# Interface mutations in a minibinder against a Klebsiella Ead/Ea22-like protein

Target, an Ead/Ea22-like family protein from Klebsiella (possibly one domain of it): MTDITELAQRMKAAAVRAKTATEEYASGHMSVSVCFAECEEFNRLTDGPDNIIALVEALEKAQQHIAKLESRTVNVKLPTTIEPTAFSPWVAKAFYQFHKDTVKSCFAVFSDACAAAGIKVEAE

Starting minibinder, 85 residues: SELEKLLNFFEKQLKINEDFAKEILEAIKKSNSAEDIKEYAQIHRQRAFALGSLYTILDEKLAKKFKKLAEKYAKLIEKEIKKKQ

Backbone model:
């Protein structure tokens, strides 16, 4: 019984070898007999439907699991920060900057703590 | 714990937020510009909304403290604006 991660790694490696050999053959840098040998593992792994079915089923299961994890998303409604104008007094510009820094810092601390608990935080 | 560190950070932010609201209020008291006063008041409202959203998700007790603080200074700001009309 082959672990699905191991099967995926083997199939990818075999596919990359087969692709490389095919390209080198097409460019005149590899004999047909060597190219055939380089493709042999890929052809064996894909000879029947079972390995393809197993990988597709594993992908579907993983996508389903990701959808489950994404349902643990917390949305934070942050208003668009109003930017100072050229005519804003320097005191207002300082207030805007301090506010922007505070929101950024608080959001980062909150998001990091949520991420550690497996909770995704999105700003709206 | 990580939760305790998070709650302590946001508890400390309550004092910082009050001090900031006091600075806004003082800027309003000192200003004779209706446009500047409007801008200062807007900064307070934007901050109250943004941070209030985080507090509300984080902890009910801290959210109530923050909301009371933000409302206190919103009322003081409104009172100062009325004095200048």
């Amino acid at each position: 019984m082959t672990d699905i991660t191991e099967l995926a790694q083997r199939m990818k490696a075999a596919a990359v070898r087969a692709k490389t050999a095919t390209e080198e053959y097409a460019s005149g840098h590899m004999s047909v007999s060597v190219c055939f040998a380089e493709c042999e593992e890929f052809n064996r792994l894909t000879d029947g439907p079972d390995n393809i079915i197993a990988l597709v089923e594993a992908l579907e299961k993983a996508q389903q699991h990701i959808a489950k994890l994404e349902s643990r998303t917390v949305n934070v409604k942050l208003p668009t920060t109003i930017e100072p104008t050229a005519f804003s007094p320097w005191v207002a510009k300082a207030f805007y900057q301090f506010h922007k820094d505070t929101v950024k810092s608080c959001f980062a601390v909150f998001s990091d703590a949520c991420a550690a608990a497996g909770i995704k935080v999105e700003a709206e | 714990s990580e939760l305790e560190k998070l709650l302590n950070f946001f508890e400390k932010q309550l004092k910082i937020n009050e001090d900031f609201a006091k600075e806004i209020l003082e800027a309003i008291k000192k200003s004779n510009s209706a446009e500047d006063i409007k801008e200062y008041a807007q900064i307070h409202r934007q901050r109250a909304f943004a941070l209030g959203s985080l507090y509300t998700i984080l902890d009910e007790k801290l959210a109530k403290k923050f909301k009371k603080l933000a409302e206190k200074y919103a009322k003081l700001i409104e009172k100062e604006i009325k004095k200048k009309q």

The site is a largely hydrophobic helical surface running from target V91 to A116, flanked by a mostly loop segment from V76 to P89. Binder helix 1 lies along target F95, F98, C106 and V109, while helix 2 contacts both the helical surface and the loop. All structures here are modeled, so every effect on binding is a prediction, not a measurement.

Mutations always name binder residues. Each variant is built on the working design, initially the starting sequence, and is carried forward only if it ranks higher.

## R47V

R47, in helix 2, hydrogen-bonds to target H99 and T102 and rests against F98. One would expect this variant to bind more weakly than the working design. Valine touches only H99, and its short, nonpolar side chain cannot replace the hydrogen bonds, which probably explains the loss.

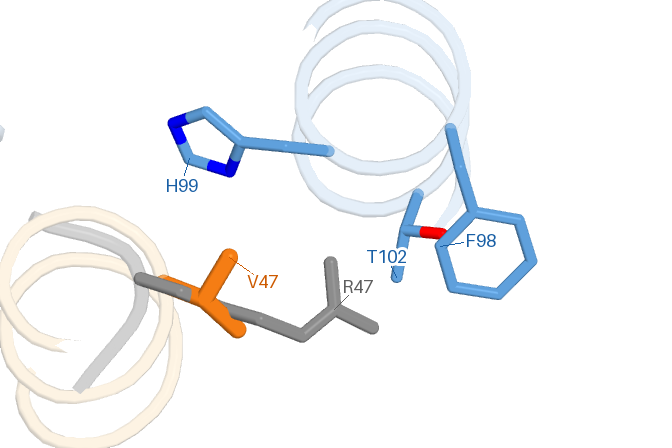
R47V, with the old side chain in gray, the new one in orange, and target F98, H99 and T102 in blue. Each close-up shows one of several predicted models, with close polar atoms joined by dashes; the description keeps to bonds found in a majority of the models.

## E39D+L54M+L58F

E39 hydrogen-bonds to target S88 and Y96. Farther along helix 2, L54 sits among target V76, C106, F107 and F110, and L58 grazes F110. In this model, the mutations appear to leave the binder far worse at binding. No reliable pose emerges, so the cause is unresolved; shorter reach at 39 and crowding near F110 are both plausible.

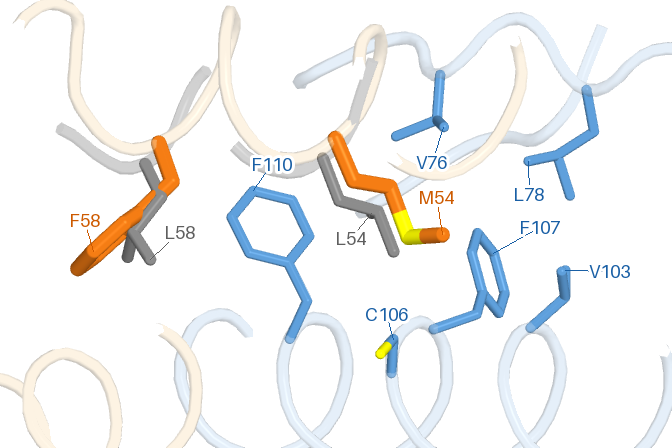
L54M and L58F beside target V76, L78, V103, C106, F107 and F110.

## L6M+D36K+F49A

L6, in helix 1, contacts target V109, F110 and A113. In helix 2, D36 meets target P89, and F49 covers target K77 and P79. Introduced together, the mutations leave predicted affinity about the same. M6 and K36 keep those partners, while A49 retains only P79, suggesting that the aromatic ring is dispensable.

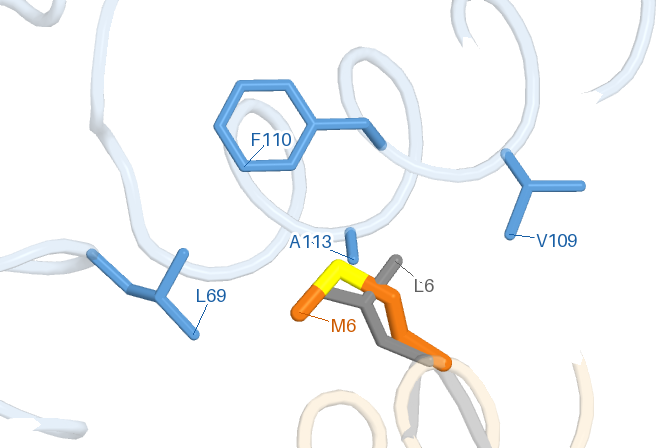
L6M near target L69, V109, F110 and A113, with the old binder overlaid on the new pose.

## F49M+A50E+S53E

All three positions face the target loop: F49 touches its K77 and P79, A50 abuts P79, and S53 hydrogen-bonds to the K77 backbone. With these mutations, predicted binding suffers badly, and the binder cannot be placed with confidence. Glutamate may be too large and charged for the space at 50, though its effect is not isolated.

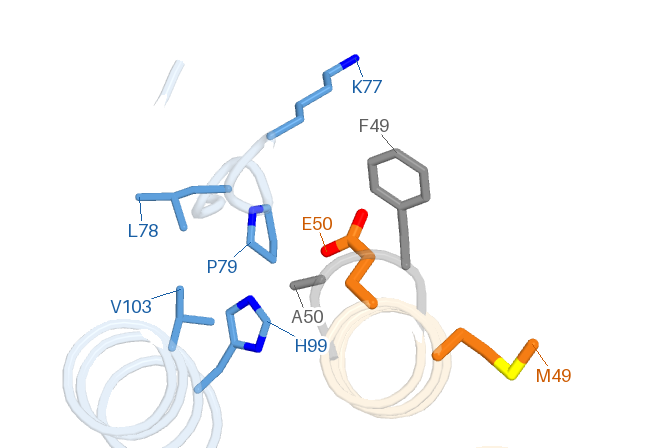
A50E and F49M with target K77, L78, P79, H99 and V103.

## L51S

L51, in helix 2, lies against target T102, V103 and C106. Versus the working design, L51S is predicted to bind far worse. There is no dependable pose to inspect, but a small polar serine likely leaves a gap in the hydrophobic center of the interface.

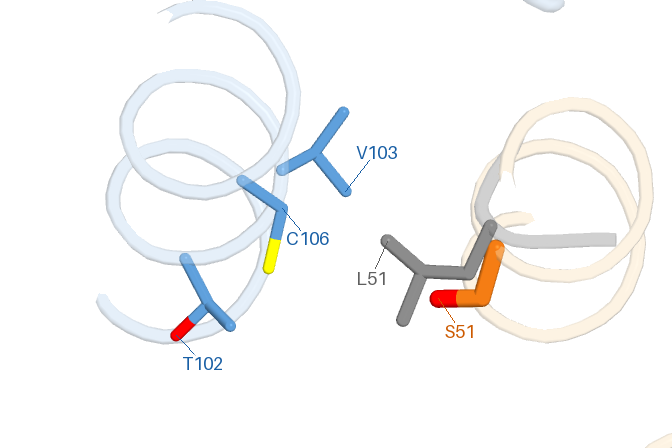
L51S facing target T102, V103 and C106.

## F20P

F20, in helix 1, meets the rings of target F95 and F98. Should F20P be made, recognition of the target is expected to deteriorate sharply. The model settles on no clear complex. Proline removes the aromatic surface and lacks the backbone NH that a helix relies on, so both packing and fold may suffer.

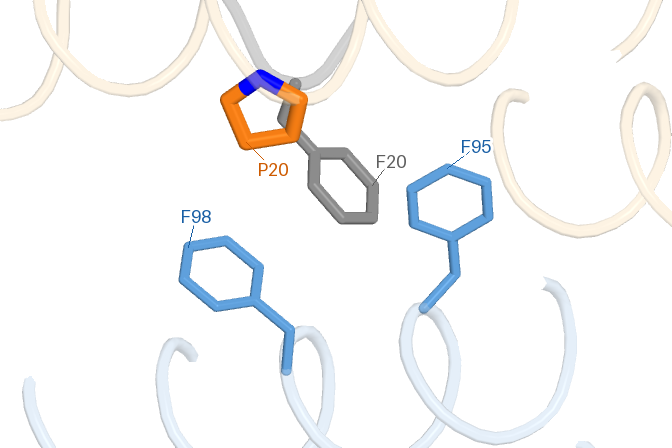
F20P next to target F95 and F98.

## E39N

Besides hydrogen-bonding to target S88 and Y96, E39 leans on A92. One would expect E39N to bind more weakly than the working design. Asparagine only brushes S88, and binder Y40 loses target P89. The shorter side chain seems unable to span the gap to the target loop.

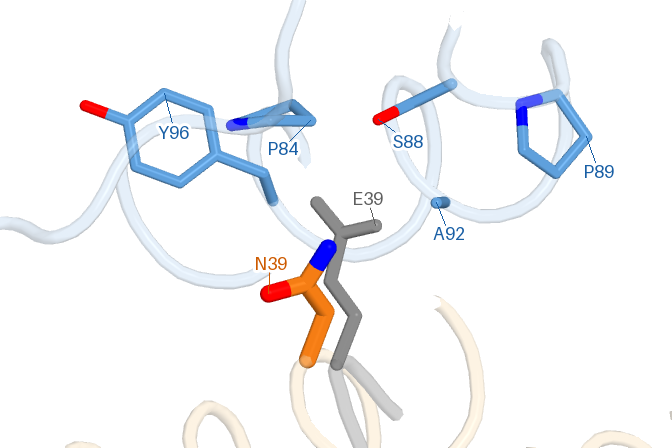
E39N among target P84, S88, P89, A92 and Y96.

## L6F+D36V+I57M

L6 touches target V109, F110 and A113, D36 touches target P89, and I57, in helix 2, reaches target V74, V76 and F110. In this model, the binder appears no better or worse at binding. F6 and V36 hold the same contacts, while M57 gives up V76. These outlying positions seem to tolerate different shapes.

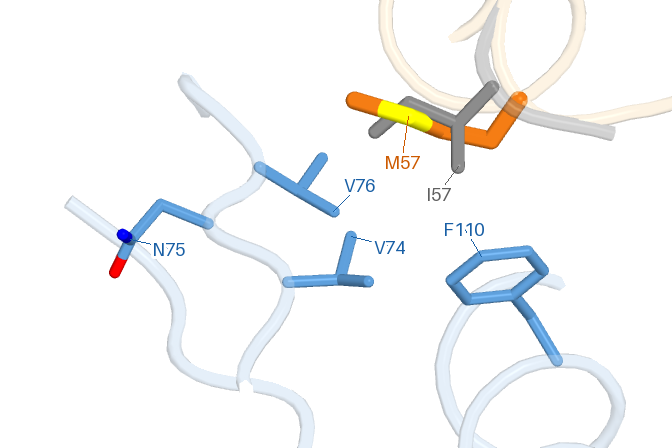
I57M with target V74, N75, V76 and F110.

## R47W+F49E+S53I

R47 hydrogen-bonds to target H99 and T102, F49 lies over target K77 and P79, and S53 bonds to the K77 backbone. Introduced into the binder, the trio gives improved predicted affinity and becomes the working design.

W47 contacts only H99, E49 keeps P79, and I53 trades the hydrogen bond for packing against target L78. Binder F20 also gains H99. The nonpolar contact with L78 may outweigh the lost hydrogen bonds, but no single mutation can be credited.

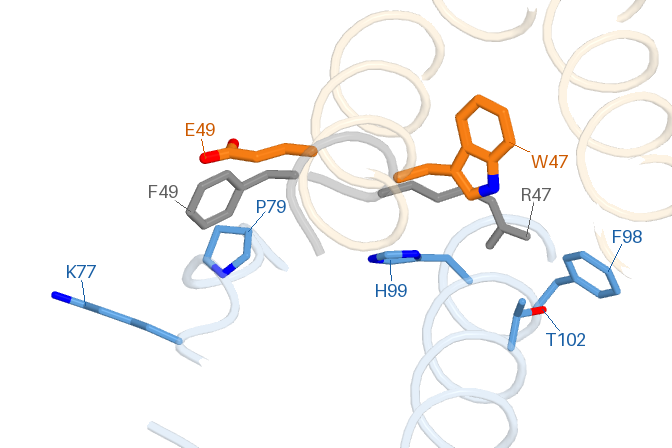
R47W and F49E with target K77, P79, F98, H99 and T102.

## W47H

W47 rests on target H99 without a hydrogen bond. With W47H, computed binding improves, and the mutation is carried forward.

Histidine hydrogen-bonds to H99 and restores contact with target T102, while binder L51 shifts from T102 to target C106. Together with R47V, this suggests that the position favors a polar group able to reach H99, and that the preceding variant may have improved in spite of its tryptophan.

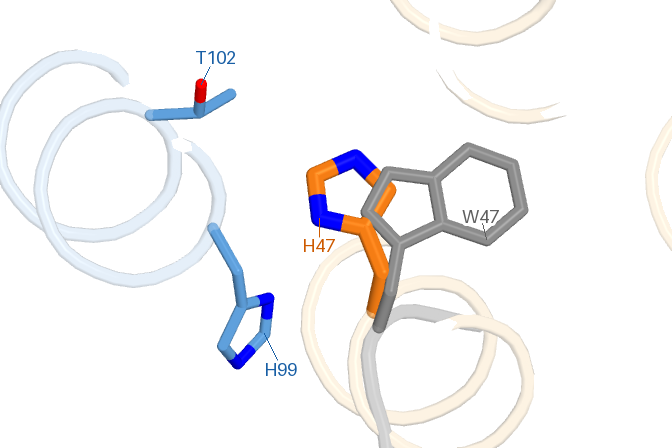
W47H beside target H99 and T102.

## I57L

I57 now contacts target V76 and F110. Versus the working design, I57L is predicted to bind about equally well. Leucine keeps both partners and adds target V74, a contact that apparently contributes little.

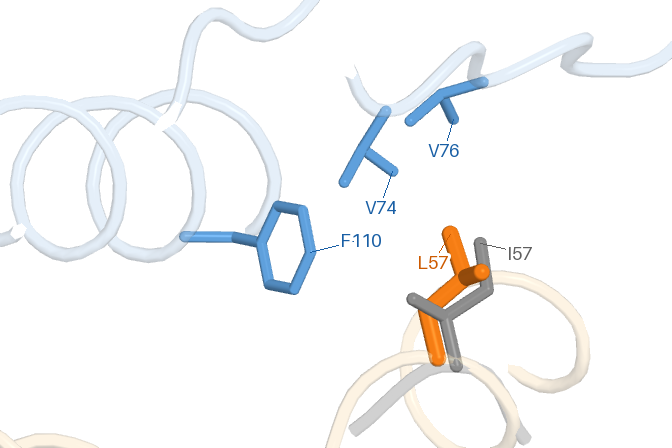
I57L against target V74, V76 and F110.

## E23A+I57L

E23, in helix 1, touches target F95, and I57 sits on target V76 and F110. Should both mutations be made, modeled recognition continues essentially unaltered. These contacts all persist, and since alanine still reaches F95, the carboxylate at 23 seems unnecessary.

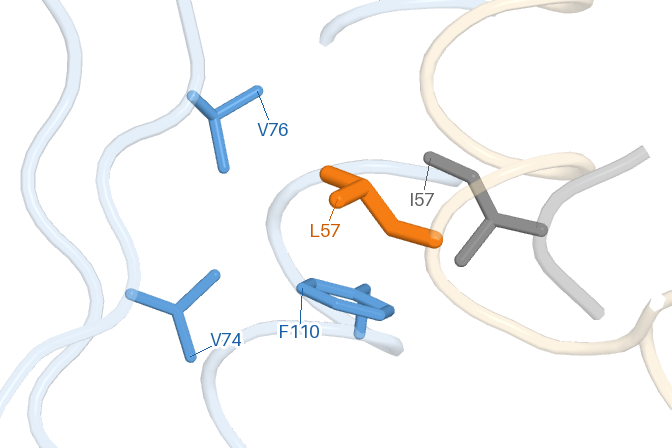
The I57L mutation of this pair, with target V74, V76 and F110.

## F10Y+E23I

In helix 1, F10 meets target C106 and F110, and E23 borders target F95. One would expect this variant to bind about as tightly as the working design. Y10 hydrogen-bonds to the C106 backbone but loses F110, perhaps an even trade. I23 stays on F95.

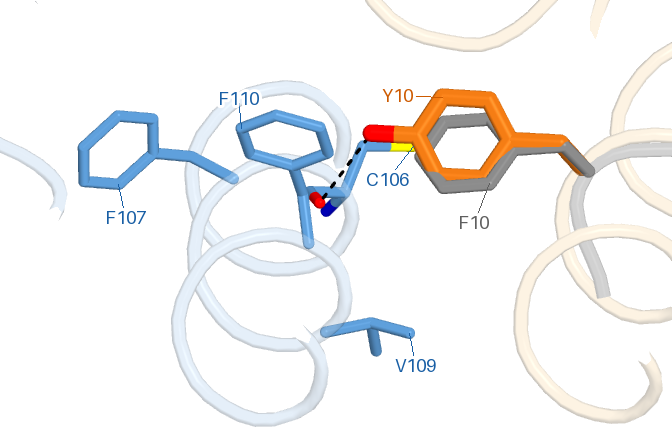
F10Y with target C106, F107, V109 and F110.

## N17S

N17, in helix 1, makes only glancing contact with target T102. In this model, N17S appears to leave binding much as it was. Serine has no consistent partner on the target, as fits a position that adds little to the interface.

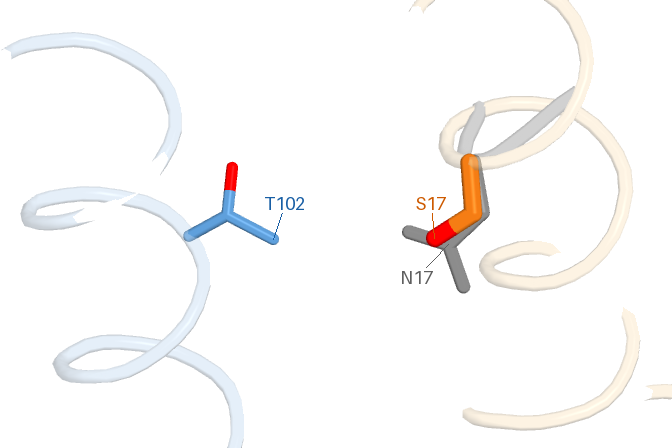
N17S near target T102.

## E39V

E39 supplies hydrogen bonds to target S88 and Y96. Introduced into the binder, E39V compromises predicted affinity. Valine scarcely reaches target A92, and binder Y40 again loses target P89, while binder I57 loses target V76. As with asparagine, the likely problem is a side chain too short to engage the loop.

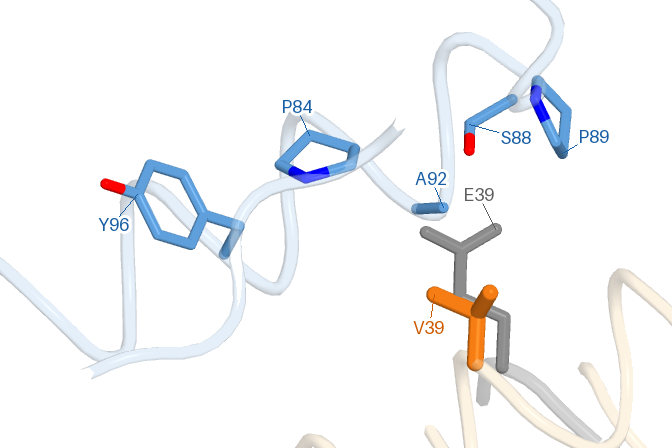
E39V among target P84, S88, P89, A92 and Y96.

## F10Y+I24M+Y40E

F10 contacts target C106 and F110, and I24 contacts target F95. Y40, in helix 2, spreads across target P89, V91, A92 and F95. With this combination, predicted binding suffers.

Y10 repeats its earlier trade and M24 keeps F95, but E40 loses P89. Binder F20 and E23 also lose target H99 and F95, respectively. Since F10Y is tolerated in another variant, the charge that Y40E places on a nonpolar patch is the main suspect, although I24M cannot be excluded.

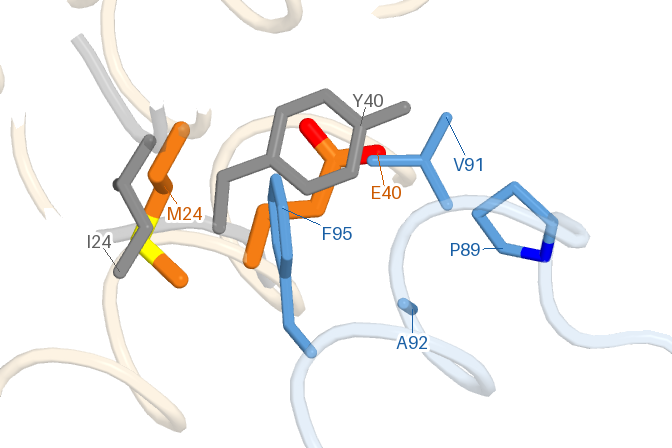
Y40E and I24M with target P89, V91, A92 and F95.

## I57L+L58V

I57 touches target V76 and F110, whereas its neighbor L58 has no stable target contact. Versus the working design, this pair is predicted to bind better, and both mutations are kept.

L57 holds the same partners, and V58 now sits against F110. Binder F10 loses that ring, and binder E2 gains target A116. Because I57L alone is neutral, the gain points to L58V, possibly in concert with L57. The compact valine may simply fit F110 better.

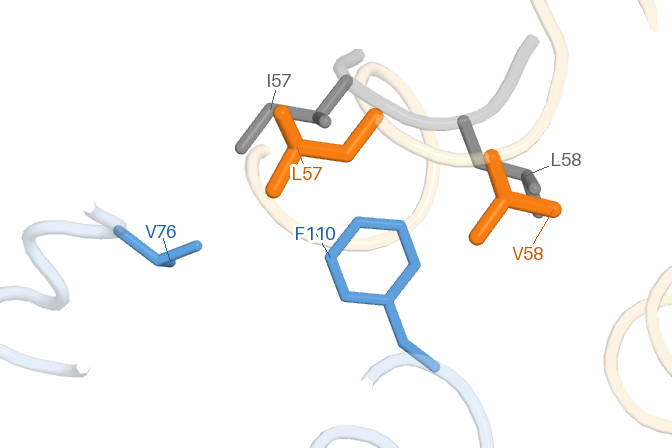
I57L and L58V against target V76 and F110.

## F9A+E39Y

F9, in helix 1, covers target C106 and V109, while E39 now hydrogen-bonds to target S88 and touches A92. Should both mutations be made, recognition is expected to stay about the same, so the working design stands.

A9 hardly reaches V109. Y39 hydrogen-bonds to the backbone of target I82 and lies against I82, E83, P84 and A92. Tyrosine thus reaches the loop where asparagine and valine fall short. Its new contacts may offset the loss of F9, or both changes may be minor.

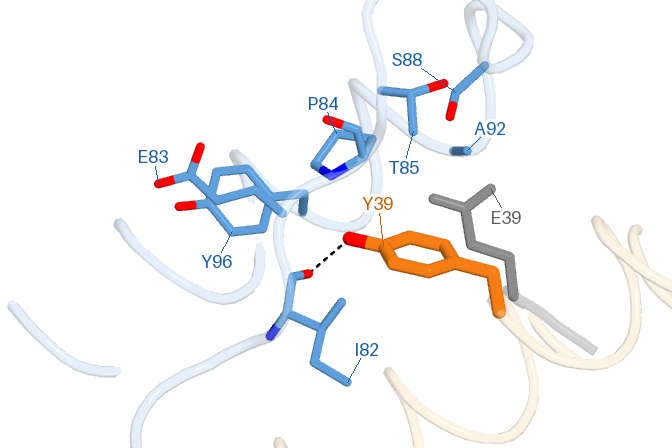
E39Y with target I82, E83, P84, T85, S88, A92 and Y96.

## Final design and the target's preferences

The best design carries R47H+F49E+S53I+I57L+L58V. It is predicted to bind far better than the start, with a confidently modeled interface.

Final sequence: SELEKLLNFFEKQLKINEDFAKEILEAIKKSNSAEDIKEYAQIHRQHAEALGILYTLVDEKLAKKFKKLAEKYAKLIEKEIKKKQ

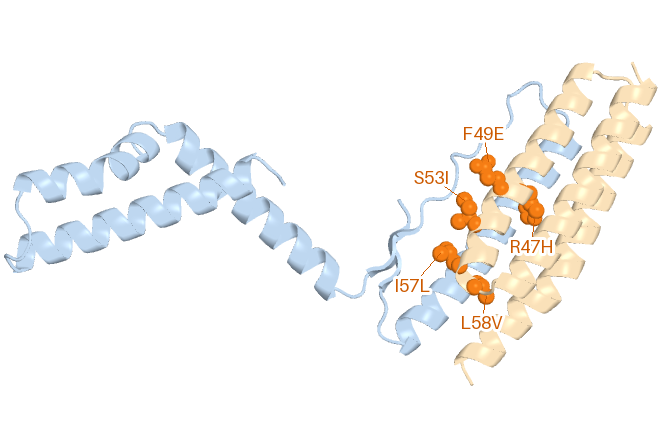
The final complex, with the target in pale blue, the binder in pale orange and side chains that differ from the start as orange spheres.

The predictions favor a continuous hydrophobic face on the binder. Aromatic F20 and Y40 flank target F95, L51 and L54 cover the area around target C106, and L57 and V58 meet target F110. Along the target loop, the best design places a small A50 against P79 and a nonpolar I53 against L78, though neither is tested alone.

Hydrogen bonding appears most useful at 47, where histidine pairs with target H99, and at 39, which favors a side chain long enough to bond to the loop: glutamate, or possibly tyrosine. Positions 6, 17, 23, 36 and 49 look permissive.

The models argue against proline at 20, serine at 51, valine at 47 and short side chains at 39. On the weaker evidence of combined mutations, they also disfavor negative charge at 40 or 50 and added bulk at 58.